User: The target is a DUF3297 family protein from a Betaproteobacteria bacterium.

Target sequence: MTEPTEKPALPDHLSADPRSPHHHPAIFEHDIGIRLNDKERNDVEEYCISEGWVKVPVGNSRDRKGNPLTIKLKGKVEAYYR

Starting nanobody, numbered sequentially: QVQLQESGGGLVQAGGSLRLSCAASGSSFRIFNMGWYRQAPGKQRELVAAILDGGETYYANSVKGRFTISRDNAANTVYLQMNSLKPEDTAVYYCNVRVRLRGFGRDSYWGQGTQVTVSS

Predicted structure:
């Protein structure tokens, strides 16, 4: 089945990591903005609106398993298409 | 393409100070994370300091209280103020910047490195 190229609804939980169960490839065909506490952030790797956090990378470092080293920032999360 | 220009390295006596700069230039990019890494002979490259899009900072334990990372977003420049330098800080220092592309697209760029040598 051929799916339309329309913008999907942005989910409550989204990850840029293709290995994540929260990854949605169709969404990443579009330009997405994330606000944390009403300020735009350009570094979000993963968000959860209902739990109120974003994950952002620390530099270009990786943890012991080879995943990007990230920290969780708490607050009001908004996601939108640009 | 992002091009990085590092400066400020050199030879300094223990207890001295240096200020490293890394200016990013190029077209059509937004830098969100900047950082400094270092690599001493025979050692793995390690994160020294990072500054995030929202201004949050992180430091390796070995440099806390002595080094300060800062950025000038208008100039696309990251700085590392290094005070109370020790011979153990001797290394090649590399800046790293991460840029946001469309969507969640990310690219990462490294400087050529600048030598910092701290004599006892």

All structures and binding effects here come from computation, not experiment.

What do Y58H in the nanobody's CDR2 and R98D and S108D in CDR3 do together?

Model: The parent has no reliable pose, so the original residues have no known partners. The calculation disfavors this variant, which also lacks a dependable pose.

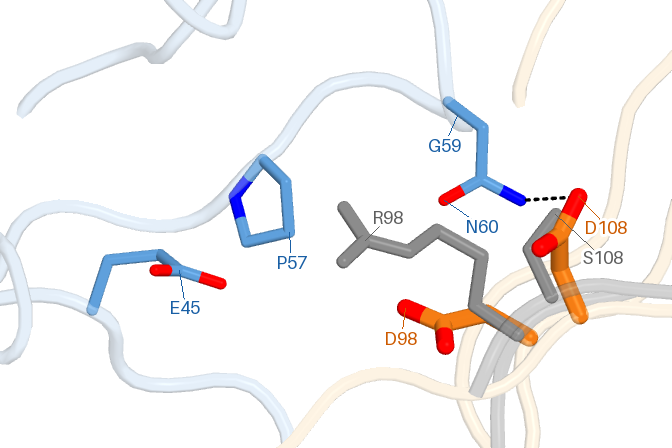
R98D and S108D near target Glu45, Pro57, Gly59 and Asn60, with old side chains gray, new ones orange and target residues blue. Dashes in these pictures mark polar contacts in a single prediction; the text goes by what most predictions agree on, which may be fewer bonds.

User: What about R106P in CDR3?

Model: Arg106's contacts are likewise unknown. Predicted affinity falls, with no trustworthy structure to explain why.

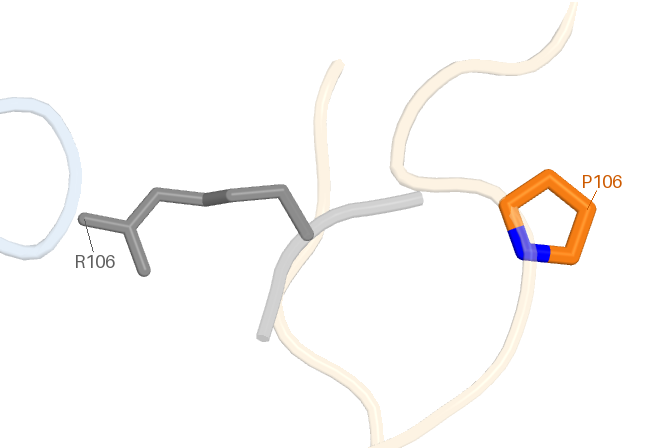
R106P, with the old binder overlaid on the new pose and no target residue close enough to draw.

User: And R98H?

Model: Arg98 has no assignable partner. Histidine is predicted to impair binding, and the pose stays uncertain.

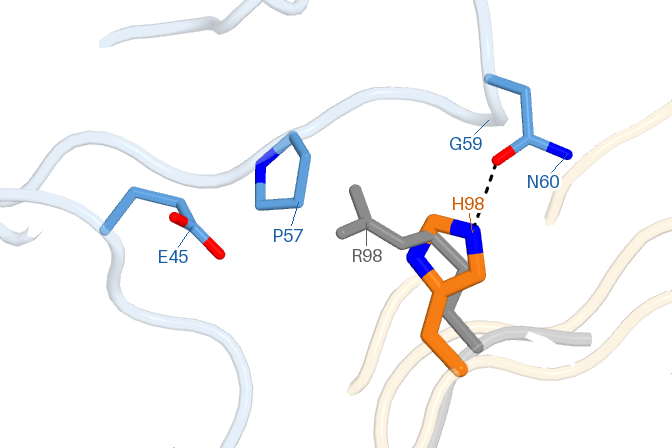
R98H near target Glu45, Pro57, Gly59 and Asn60.

User: Suppose E56D and Y58N in CDR2 accompany R106D?

Model: None of the original residues can be placed on the target. The combination is computed to be unfavorable and remains unplaced, so the starting design is still the parent.

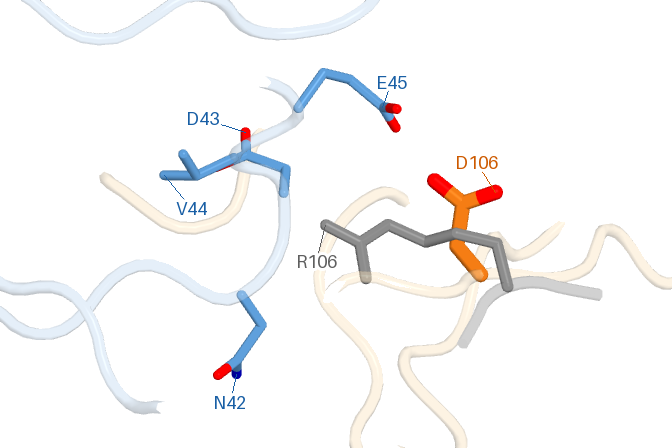
R106D near target Asn42, Asp43, Val44 and Glu45.

User: What does F32G do in CDR1?

Model: Phe32's partners are unknown. Predicted affinity rises, and this variant becomes the parent. A credible pose emerges, with Gly32 grazing target Asn42 and Asp43. The rigid aromatic ring may have obstructed docking against this polar loop.

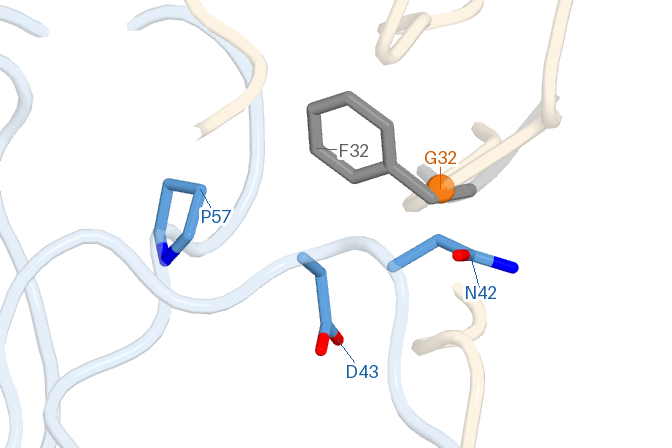
F32G near target Asn42, Asp43 and Pro57.

User: How about G32S, G54F in CDR2 and F104L in CDR3?

Model: Gly32 grazes target Asn42 and Asp43, and Gly54 brushes Arg41. Phe104 lies against the target's largely hydrophobic patch of Leu14, Ala16, Phe28, Ile34, Val44, Glu45 and Tyr47. The modelled interaction gets weaker. Ser32 sits closer to its partners, Phe54 meets target Lys39, Glu40 and Arg41, and Leu104 loses Leu14 and Tyr47. An aromatic ring may suit that charged stretch poorly, but no replacement is isolated.

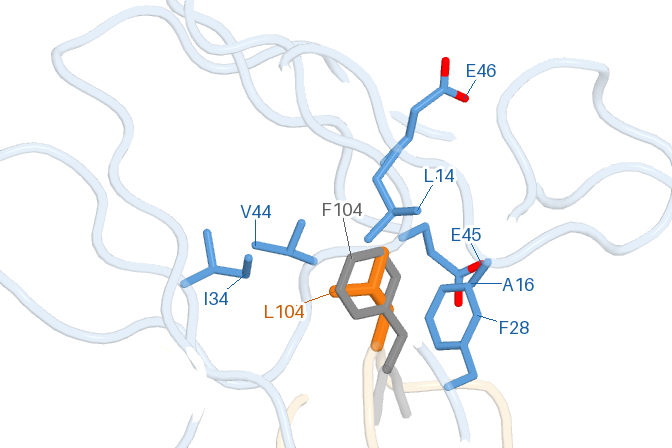
F104L near target Leu14, Ala16, Phe28, Ile34, Val44 and Glu45.

User: What happens with R100G in CDR3?

Model: Arg100 hydrogen-bonds to the target's Ile32 backbone but lies near its positively charged Arg82. Predicted affinity is about unchanged, so the parent stays. Gly100 only brushes target Asn42; relief from repulsion may offset the lost bond.

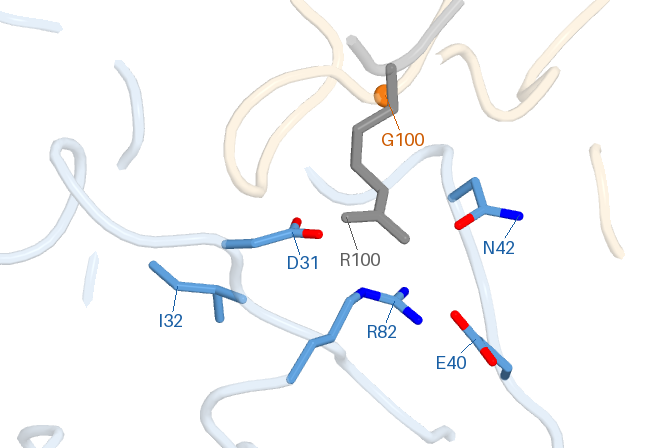
R100G near target Asp31, Ile32, Asn42 and Arg82.

User: And E56Q?

Model: Glu56 forms a salt bridge with target Arg41. The calculation strongly disfavors glutamine, and the pose becomes unreliable. The shape is similar but the charge is gone, suggesting that this bridge anchors the nanobody.

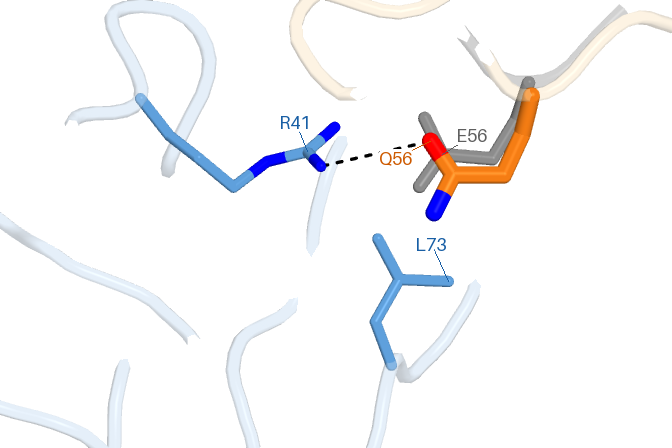
E56Q near target Arg41 and Leu73.

User: What about R98N, R102L and F104L, all in CDR3?

Model: Arg98 pairs with target Glu45 and touches Pro57, but sits near the like-charged Arg62. Arg102 rests on target Glu29 and bonds to its backbone, while Phe104 occupies the hydrophobic patch. Predicted affinity rises sharply, making this variant the parent.

Asn98 hydrogen-bonds to the target's Gly59 backbone, Leu102 lies along its Glu29, His30 and Asp31, and Leu104 nestles among Leu14, Phe28, Ile32, Ile34 and Glu45. Elsewhere, binder Tyr37 bonds to the target's Ser61 backbone, and binder Ala50 and Leu52 reach target Val58 and Ile71, respectively. Less repulsion and better packing may contribute, but the credit cannot be divided, especially as F104L also appears in a disfavored variant.

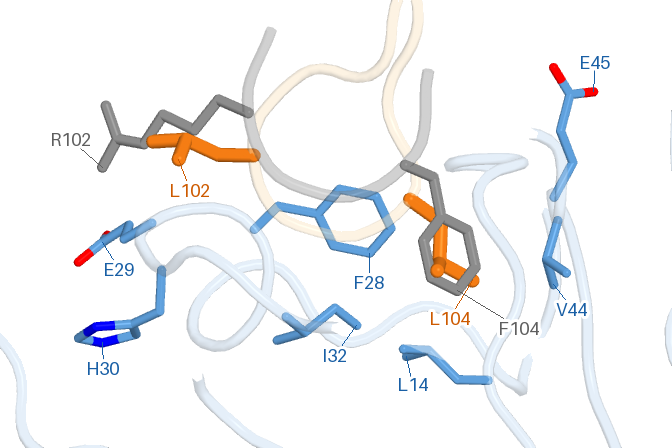
F104L and R102L near target Leu14, Phe28, Glu29, His30, Ile32 and Glu45.

User: What does G105H do in that loop?

Model: Gly105 lightly touches target Phe28. The modelled interaction hardly changes, and the parent stays. His105 rests on target Ala16 and Phe28, but binder Asn98 loses its hydrogen bond, perhaps cancelling the gain.

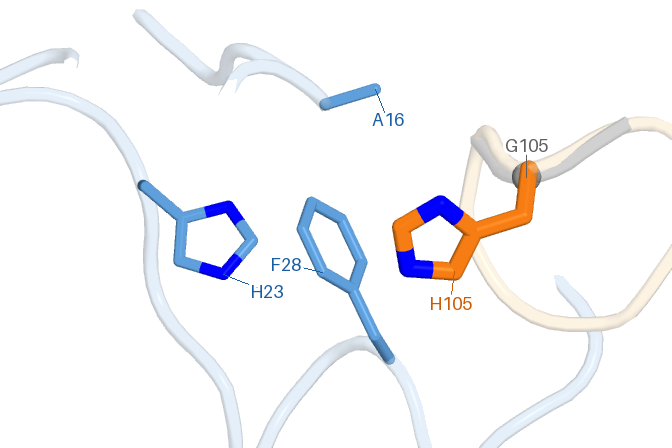
G105H near target Ala16, His23 and Phe28.

User: And G32A with D53Q and E56D in CDR2?

Model: Gly32 skims target Asn42 and Asp43. Asp53 makes backbone hydrogen bonds involving both, despite sharing Asp43's charge, and Glu56 pairs with target Arg41. The combination is predicted to impair binding severely. Ala32 touches target Asp43, Gln53 shifts toward Glu40 and Arg41, and Asp56 holds no stable contact. Aspartate may be too short for the bridge, consistent with E56Q, though the other replacements could contribute.

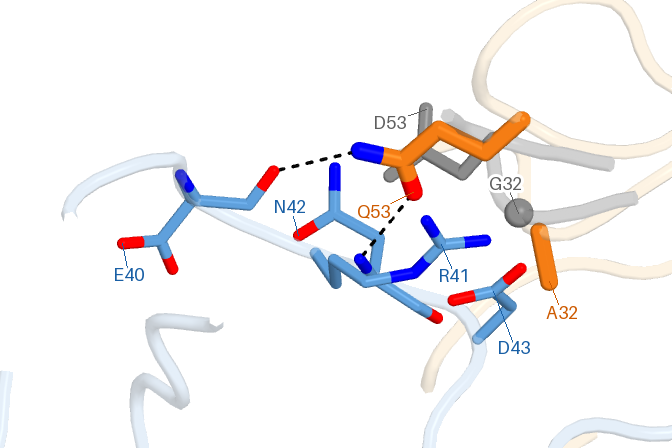
D53Q and G32A near target Glu40, Arg41, Asn42 and Asp43.

User: What about G32K alone?

Model: Gly32 has just its slight contact with target Asn42 and Asp43. The calculation is essentially indifferent, so glycine stays. Lys32 lies on target Asp43 and pairs with Glu45, while binder Arg30 and Arg100 lose contacts with target Asn42. Gains and losses may balance; a long, flexible side chain apparently fits here.

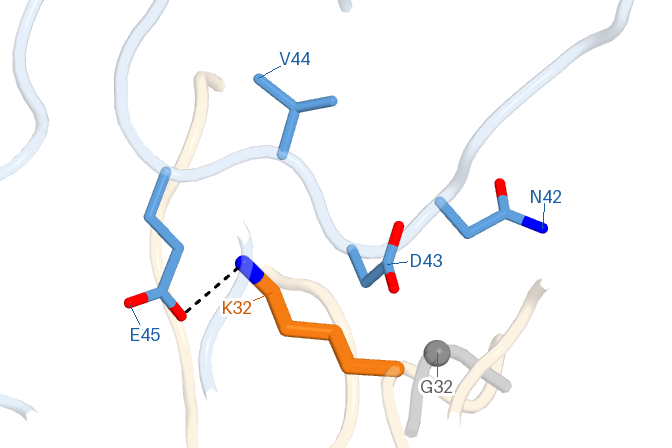
G32K near target Asn42, Asp43, Val44 and Glu45.

User: How does G103R in CDR3 fare?

Model: Gly103 forms a backbone-to-backbone hydrogen bond with target His30. Predicted affinity falls steeply. Arg103 rests on target Phe28, but the bond disappears, and binder Leu102 loses target Glu29 and His30 while Leu104 loses Ile32. Glycine probably lets the loop approach closely enough to seat both leucines.

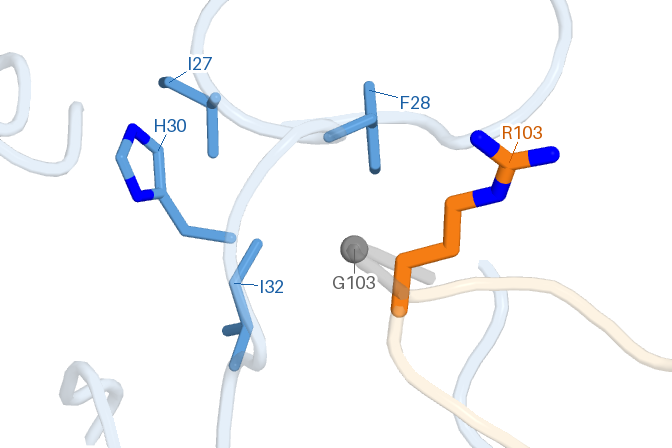
G103R near target Ile27, Phe28, His30 and Ile32.

User: And Y58V?

Model: Binder Tyr58 lies against target Val58 and Ile71. The modelled interaction gets stronger, and this variant becomes the parent. The new valine touches only target Val58, while binder Leu52 loosens from target Ile71 and binder Asn98 loses its hydrogen bond. A compact hydrophobe may fit more easily, but the contacts don't explain the gain.

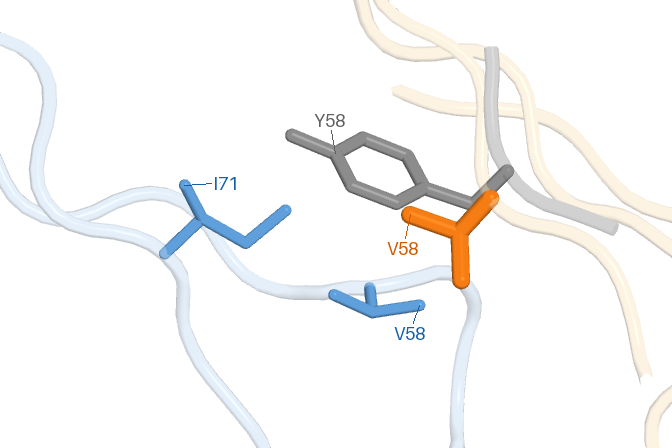
Y58V near target Val58 and Ile71.

User: What about R30G in CDR1, L52R in CDR2 and R106P?

Model: Arg30 pairs with target Asp31 and touches Asn42 and the like-charged Arg82. Leu52 skims several target residues, including Arg41, Val56, Val58 and Ile71. Arg106 bridges to target Glu45, rests on Pro57 and hydrogen-bonds to Asn60. The variant is computed to be highly unfavorable, with no reliable pose. Removing two salt bridges and placing a charge beside hydrophobic residues could each contribute.

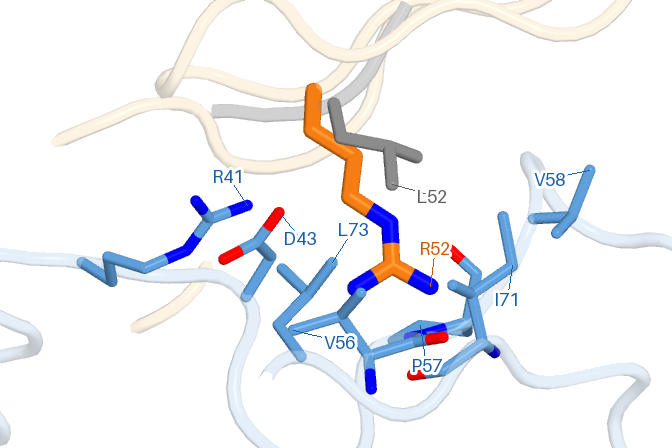
L52R, overlaid on the earlier design's pose, near target Arg41, Asp43, Val56, Val58 and Ile71.

User: What does R100K do?

Model: Arg100 now touches target Asn42 and hydrogen-bonds to the backbones of Asn42 and Val44. Predicted affinity holds roughly steady, so the parent stays. Lys100 still touches target Asn42, pairs with Asp31 and bonds to the Ile32 backbone, apparently an even exchange.

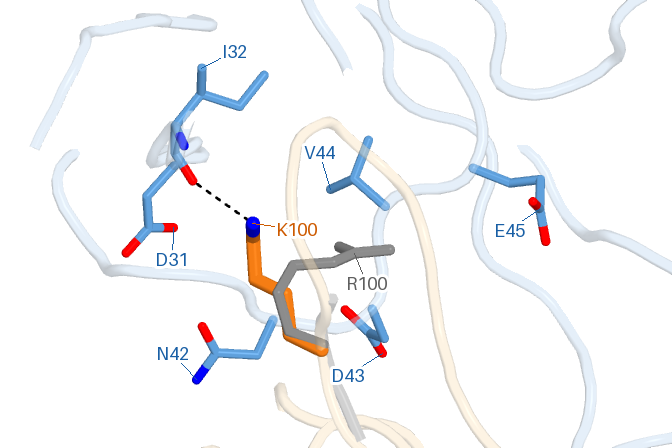
R100K near target Asp31, Ile32, Asn42 and Val44.

User: Which design is best overall, and what does this target want?

Model: The best carries F32G, Y58V, R98N, R102L and F104L. It has a confidently modelled interface and far higher predicted affinity than the start.

Its sequence: QVQLQESGGGLVQAGGSLRLSCAASGSSFRIGNMGWYRQAPGKQRELVAAILDGGETVYANSVKGRFTISRDNAANTVYLQMNSLKPEDTAVYYCNVNVRLLGLGRDSYWGQGTQVTVSS

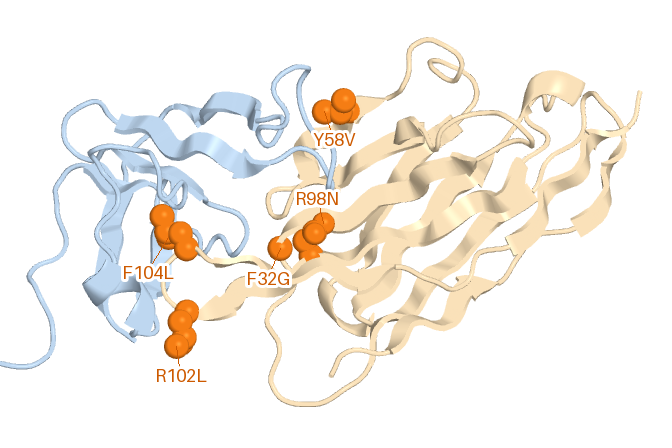
The whole final complex, with the target pale blue, the binder pale orange and side chains that differ from the start as orange spheres.

The predictions most clearly favor two binder residues: Glu56, with the charge and reach to meet target Arg41, and Gly103, whose backbone meets target His30. Flanking that glycine, Leu102 covers target Glu29 through Asp31 and Leu104 fills the hydrophobic patch around Phe28, though both are favored only as a set with Asn98. Valine is preferred over tyrosine opposite target Val58.

Polar contacts complete the modelled interface, although their individual worth is unresolved. Binder Arg30 and Arg106 pair with target Asp31 and Glu45, respectively, and binder Asp53 holds the target's Asn42 and Asp43. Binder Asn33, Tyr37, Ser108 and Trp110 line the target's stretch from Pro57 to Ser61.

Binder position 100 tolerates arginine, lysine or glycine, 105 glycine or histidine, and 32 glycine or lysine. The predictions argue against phenylalanine at 32, losing the charge at 56, and a bulky side chain such as arginine at 103.